A nanobody against a Flavobacterium lipocalin-like protein

The surface this nanobody covers on its target, a lipocalin-like domain-containing protein from Flavobacterium, is built from strands and the loops beside them. The loops present several phenylalanines, a valine and acidic side chains, while the strands contribute methionine, proline and glutamines.

Target sequence: MKKIGLLLFVLLLISCHSNVKKEDVTKLNGYWEIKQVKFSTGKTKDYKVNETIDYFELKDKHGFRQKVMPQFDGKFQTNGIRENIKVIEKNNAVFIEYNTKFGKWKEEIITIDDSTLVLKNKEKIEYTYKKFKPFSFK

Starting nanobody: QVQLQESGGGLVEAGGSLRLSCLGSGLSFNAAIMGWFRQAPGKEREFVASIYLTGSYANYADSVKGRFTISRDNAKNTVYLQMSSLKPEDTAVYYCAGTTSVTTYVWGQGTQVTVSS

A model of the two together, with the target as the first chain:
Amino acid sequence: MKKIGLLLFVLLLISCHSNVKKEDVTKLNGYWEIKQVKFSTGKTKDYKVNETIDYFELKDKHGFRQKVMPQFDGKFQTNGIRENIKVIEKNNAVFIEYNTKFGKWKEEIITIDDSTLVLKNKEKIEYTYKKFKPFSFK
Amino acid sequence: QVQLQESGGGLVEAGGSLRLSCLGSGLSFNAAIMGWFRQAPGKEREFVASIYLTGSYANYADSVKGRFTISRDNAKNTVYLQMSSLKPEDTAVYYCAGTTSVTTYVWGQGTQVTVSS
């Protein structure tokens, strides 16, 4: 029983921590609304509807992040400011590297799928986003 | 549940003005964005104007820019549409709409605006 439990534990560690790959980062493209911040203490802050959301655009691992404001006509407004980004892989983890006039930093992609994005910064703060679809009134 | 109720519609001569009101009510009137749509007979519903409740940012359809103004009074849970320089083509049922989340849309019952030539 102990040897079987150890083997299962090791398998779980390998599968959970190594599943975010560079090819999965194409799912980053699009609109993301922040839903939760989890601080390093374990305390959380939840977000409701936000006036601004994040837009990511990537081509060949390079692109930008931009704050945008969804509109009822299905369009998005912005002030035109873009944060340059680069997706890098390091030590079997995938990162978004930001290069802006306010500095450089990076966030690890913890989770990325068609509906959920989790980013973690160097201070162990986790940001959970949900995929945002343009408003579609008919 | 959030409910939206329009008022202020009616008959007006071309070149005239009307002010529509949309009162929000319910347990959690927390809409981040509210707006107006309209539907003329035999046509699809179209966007008219919208406003974020946490700021002053407004957006307008091209057909109404410069003639219509959307505004809000958050203390009264009310959004307004000031319509001026009205044309017969503005004749429609005007609907208030809002969202309390990215997936939840709320509509009012509509108010008739008729612009005579």

All structures here are predicted, and each verdict on binding is computed from the modelled interface rather than measured.

At the start, binder I33, F37, F47, S50 and T99 surround target F72, and the binder's CDR3 loop lies against target F132, F135 and F137. From CDR2, Y52 rests on target E51, M69 and P70, and Y57 hydrogen-bonds to target Q77. Each step alters the current lead, the best design so far, and its changes are carried forward only if predicted binding improves.

In step 1, I33W+S101G+Y105S is predicted to bind worse. Binder I33 had lain against target Q71, F72 and F135, and binder Y105 against target F135, S136 and F137. The variant cannot be placed reliably, so its contacts are unknown. Crowding by tryptophan and the loss of the tyrosine ring are both possible causes.

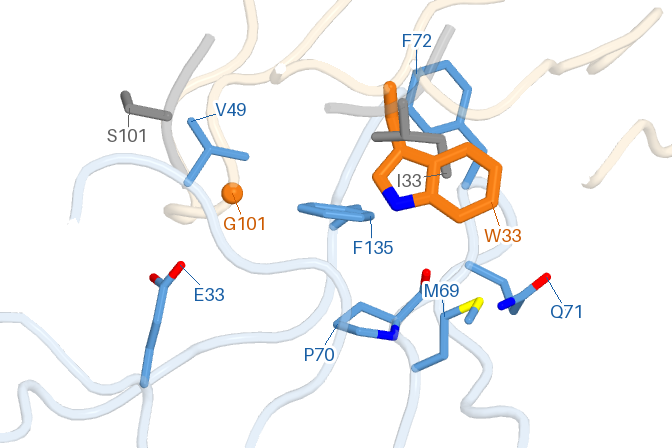
I33W+S101G near target V49, Q71, F72 and F135, with old side chains gray, new ones orange and target residues blue. Each close-up shows one of several predicted models, with close polar atoms joined by dashes; the text follows the consensus of the predictions, so the two can differ.

Step 2, T54R+G55S, is expected to enhance affinity and becomes the current lead. In CDR2, T54 had hydrogen-bonded to target E51, which binder G55 only grazed. Both new residues make backbone hydrogen bonds to that glutamate, the serine adds another bond, and the arginine lies against it. The backbone of binder L53 joins in. The loop appears to form a cradle of donors well suited to a carboxylate.

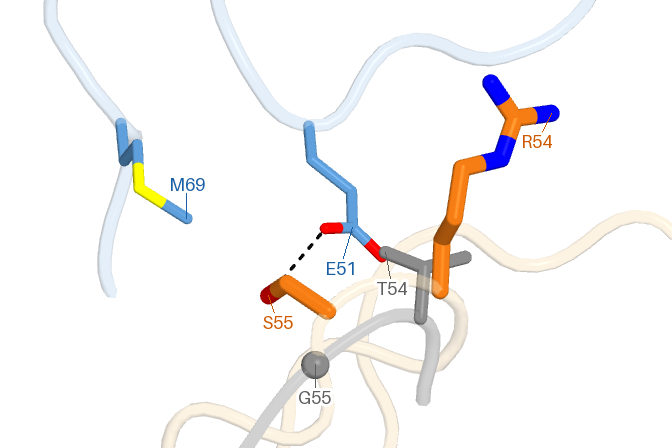
T54R+G55S beside target E51 and M69.

Step 3, I33L+Y105V, leaves predicted affinity about the same and is not kept. In CDR1, leucine retains the contacts with target F72 and F135 and adds Q71. In CDR3, valine meets target F135 and F137 as tyrosine did, suggesting that a smaller hydrophobic group can serve there.

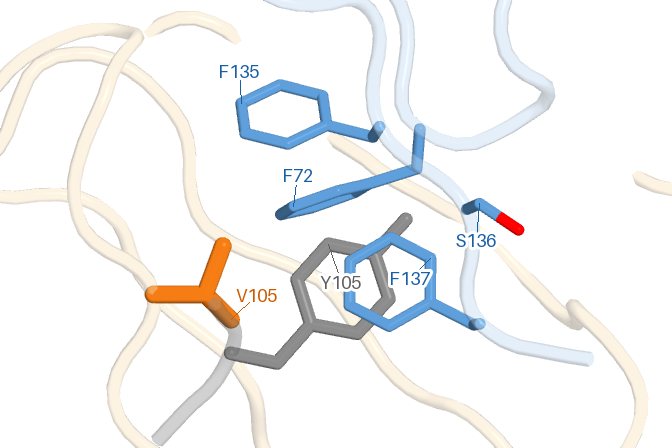
Y105V with target F72, F135, S136 and F137.

With A32P+S101T in step 4, predicted affinity decreases. The proline presses more closely on target V49 than alanine did, while binder position 101 stays marginal. However, binder N30 leaves target V49, and binder Y52 loses its hydrogen bond to the backbone of target M69. Proline's rigid ring may unsettle CDR1 and its neighbours.

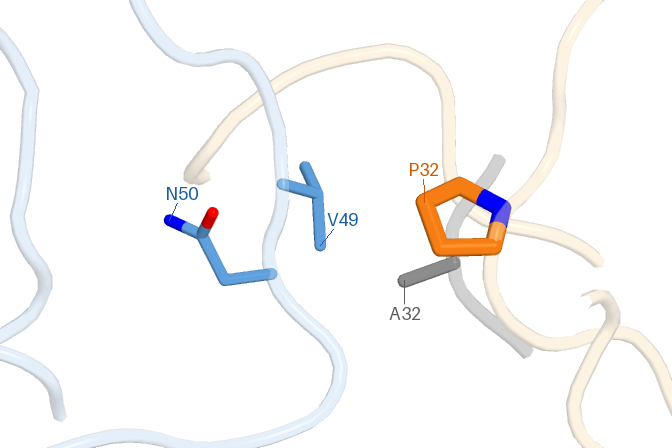
A32P beside target V49 and N50.

Step 5, Y52R+N59D+T103Q, is expected to reduce affinity. Binder D59 gains a hydrogen bond to target Q71, and binder Q103 one to the backbone of target K133. The arginine still bonds to the backbone of target P70, but loses the tyrosine's packing on that proline and its bond to target M69. The added polar contacts may not repay the loss of a well-seated ring.

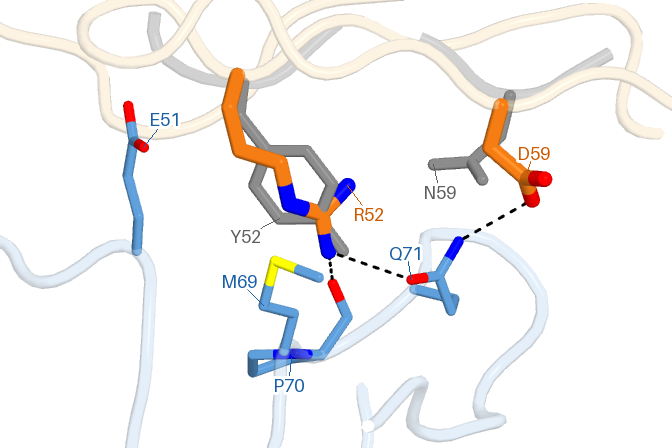
Y52R+N59D with target E51, M69, P70 and Q71.

For V102L+T103E+Y105V, step 6, predicted affinity increases, and all three CDR3 changes are kept. Binder V102 had only brushed target F135, whereas leucine settles among target E33, N50, P70, F132 and F135. Binder V105 holds target F137 but lets go of F135, and the new E103 sits near the like charge of target E33. Burial of the leucine is the likeliest benefit, though it is not tested alone.

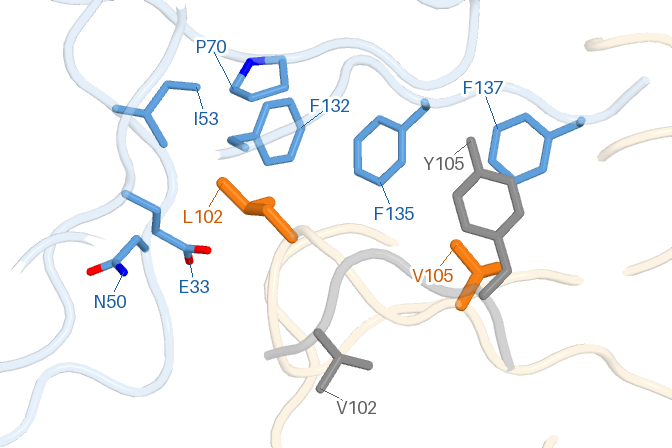
V102L+Y105V near target E33, P70, F132, F135 and F137, with the old binder superposed on the new pose.

Step 7, N30L+A31I+I33L+S101G, is predicted to bind better and becomes the current lead. Binder L33 reaches target F135 as well as F72, and binder N59 gains contact with target Q71. Binder position 30 loosens from target V49, and the other two changed residues remain peripheral. Fuller packing on the phenylalanines may help, although I33L brought no net gain with different neighbours in step 3.

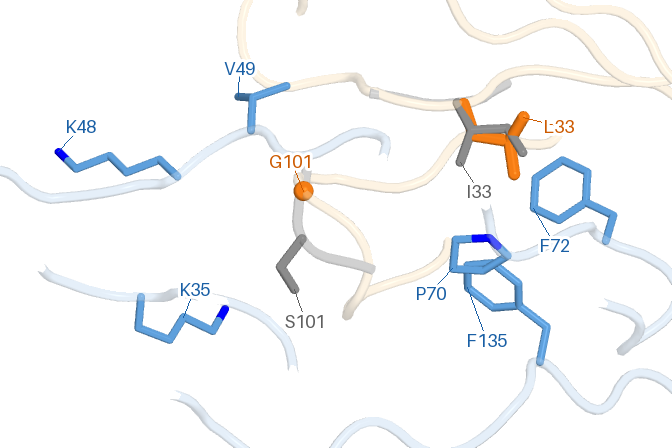
I33L+S101G with target K48, V49, F72 and F135.

In step 8, S28T+F29S+T100V is expected to enhance affinity and is carried forward. None of these CDR1 and CDR3 positions does more than graze the target, before or after, although binder V105 regains target F135. Their own contacts do not explain the result, which may reflect loop shape.

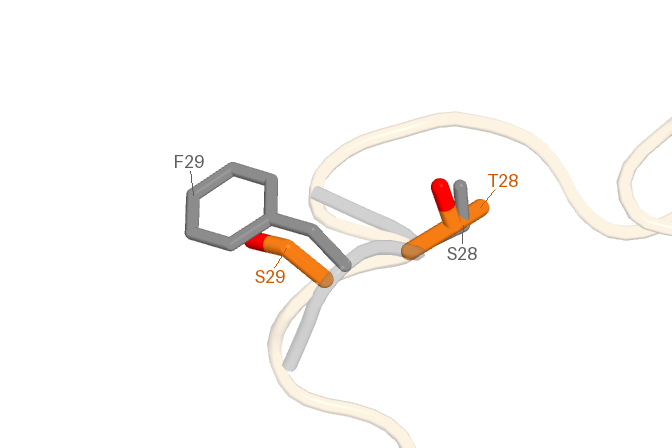
S28T+F29S, with no target residue close enough to draw.

Predicted affinity holds roughly steady with A58I+T104E in step 9, so the current lead stays. Neither position, one in CDR2 and one in CDR3, has a lasting target contact with either side chain.

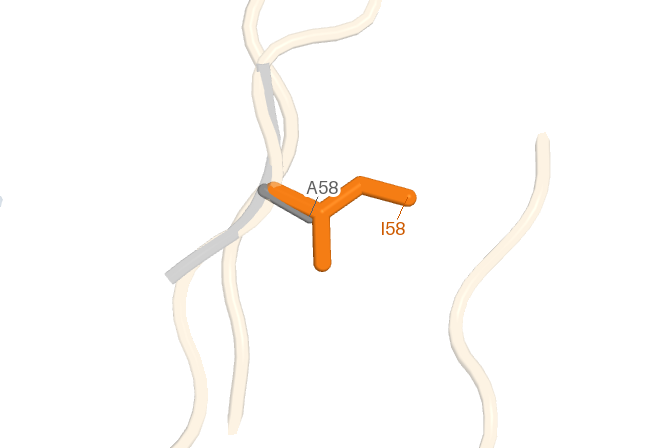
A58I, with no target residue within drawing range.

Step 10, I31T+G101S+L102F, is predicted to bind worse. Binder F102 keeps target P70 and F135 but trades E33 and N50 for V49, I53 and F132, while binder R54 stops packing against target E51. The other changes affect only glancing contacts. The larger, flat ring may fit this site less comfortably than leucine.

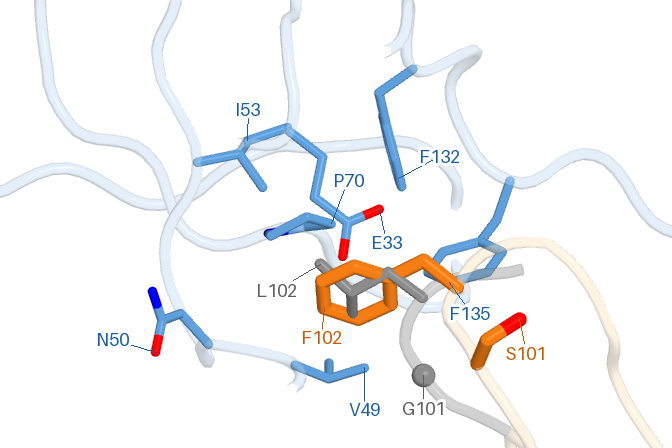
G101S+L102F among target V49, I53, P70, F132 and F135.

L30R+A32S, step 11, makes little difference to predicted affinity and is set aside. Both CDR1 positions had been loosely engaged. Now the arginine lies against target K48 and the serine hydrogen-bonds to the backbone of target N50. Such polar contacts may do little more than replace contacts with water.

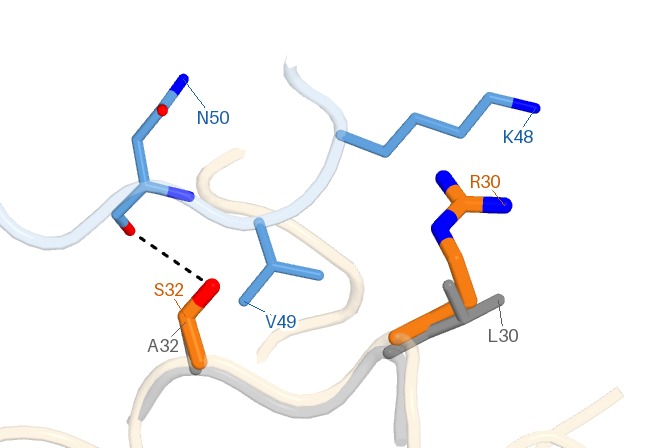
L30R+A32S beside target K48, V49 and N50.

With M34W+Y57T+A97M in step 12, predicted affinity decreases sharply. Threonine still touches target M69 but loses the tyrosine's packing and hydrogen bond with target Q77, presumably for lack of reach. Binder M97 adds contact with target F137, while binder V105 loses target F135. Binder position 34 still only skims target F72, but tryptophan there could disturb the nanobody's core, so the cause may be shared.

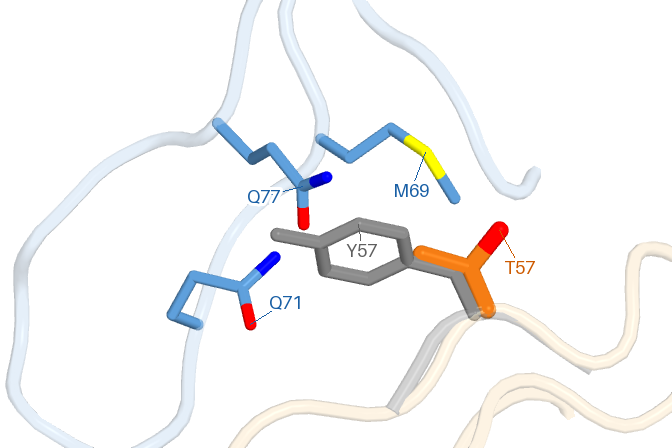
Y57T with target M69, Q71 and Q77.

Step 13, T99V+L102E+V105S, is expected to reduce affinity greatly. Glutamate keeps none of the leucine's contacts with target E33, N50, P70 and F135. A largely hydrophobic site bordered by an acid is probably a poor home for a negative charge. Binder V99 adds target F137, and binder S105 shifts there from target F135, without making up the difference.

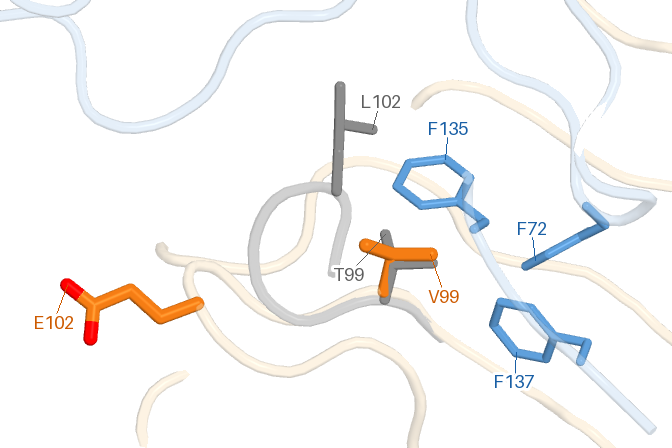
T99V+L102E near target F72, F135 and F137, with the old binder superposed on the new pose.

In step 14, L33V+Y52H+E103M is predicted to bind far worse. The shorter valine no longer reaches target F135. Histidine keeps the hydrogen bond to the backbone of target P70 but not the packing against it. Methionine relieves the like-charge pairing with target E33, yet removes a salt bridge that binder E103 makes with target K35 in the current lead. Any of these losses could contribute.

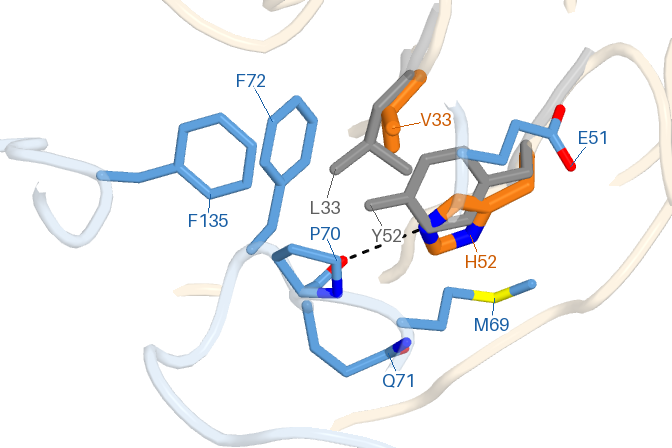
L33V+Y52H with target E51, M69, P70, F72 and F135.

S50R+Y52L+Y57W, step 15, brings a large decrease in predicted affinity. In CDR2, L52 loses both packing and hydrogen bonding to target P70, and W57 covers target M69 and Q77 without the tyrosine's hydrogen bond. Binder R50 stays on target F72 and bonds to Q77 instead, while binder L33 loses target F135. The two tyrosines seem to offer a pairing of shape and polarity that their replacements lack.

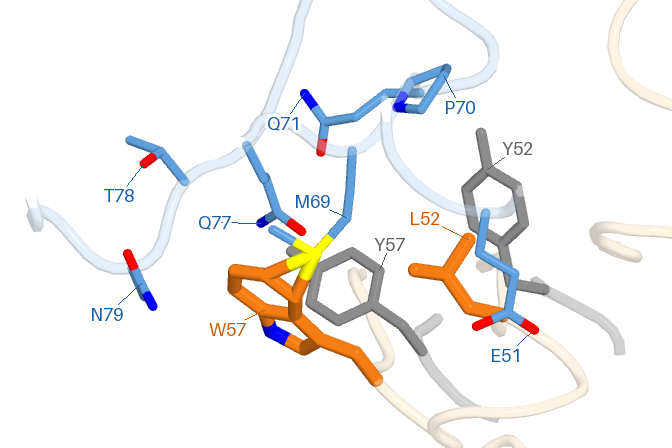
Y52L+Y57W near target E51, M69, P70 and Q77.

Step 16, A32L+N59S, is expected to reduce affinity substantially. The leucine leans on target V49, which alanine only brushed, and binder L102 loses target N50, perhaps through crowding. Serine, shorter than asparagine, gives up the hydrogen bond to target D73 and merely grazes Q71.

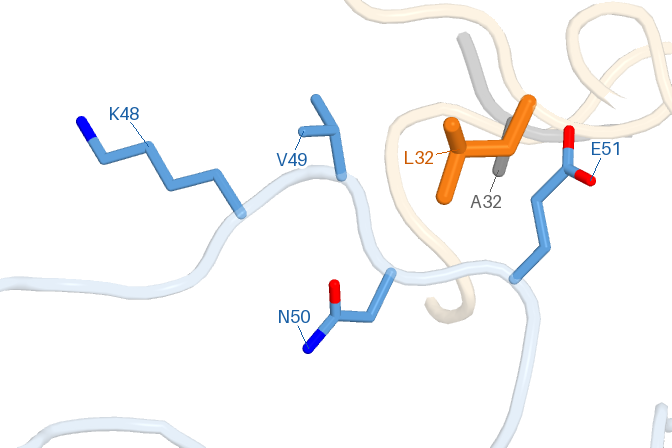
A32L beside target K48, V49, N50 and E51.

In step 17, A32K+L33I+L53R is predicted to bind much worse. Lysine gains a salt bridge to target E33 and a hydrogen bond to the backbone of target N50, while the other two positions keep their contacts. But binder L102 loses target N50 and P70, and binder A97 loses target F72. The long lysine may compete with the CDR3 leucine for the same space.

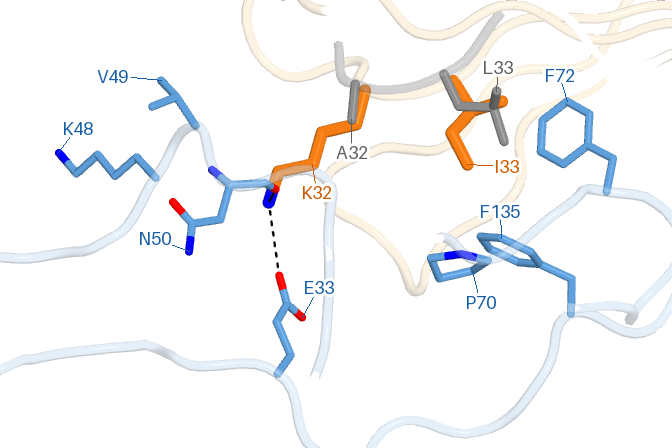
A32K+L33I with target E33, N50, P70, F72 and F135.

The best design overall is the lead from step 8, which combines the changes of steps 2, 6, 7 and 8. It is predicted to bind far better than the starting nanobody, through a confidently modelled interface.

Final sequence: QVQLQESGGGLVEAGGSLRLSCLGSGLTSLIALMGWFRQAPGKEREFVASIYLRSSYANYADSVKGRFTISRDNAKNTVYLQMSSLKPEDTAVYYCAGTVGLETVVWGQGTQVTVSS

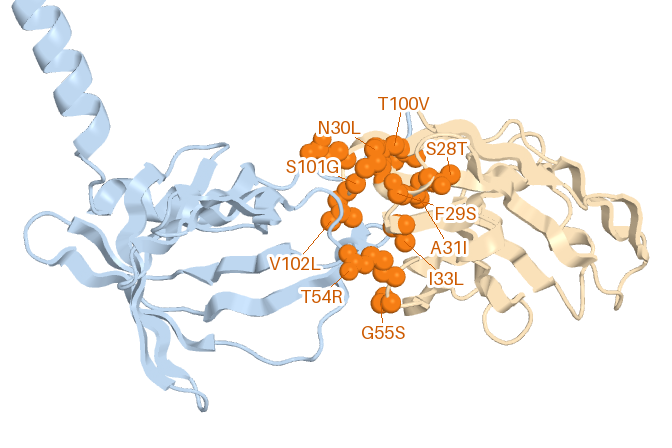
The whole final complex, with the target pale blue, the binder pale orange and side chains that differ from the start as orange spheres.

Against this target, the predictions favor close, largely hydrophobic cover for its F72, F135 and F137, supplied by binder L33, S50, A97, T99 and V105 together with framework F37, F47 and W107. At binder position 102 they favor a medium aliphatic side chain, leucine, lodged against target P70 and F135. Polar partners surround this core: binder R54 and S55 cradle target E51, binder N59 bonds to target D73, and binder E103 pairs with target K35. Tyrosines at binder positions 52 and 57 both pack and hydrogen-bond, at target P70 and Q77 respectively.

Because the changes come in groups, lessons about single positions remain inferences. On the binder, the predictions favor keeping position 32 small, as alanine or serine, and avoiding tryptophan or valine at 33, phenylalanine or glutamate at 102, and replacement of the tyrosines at 52 and 57. They give no reward for an extra hydrogen bond or salt bridge that comes with lost packing on target P70.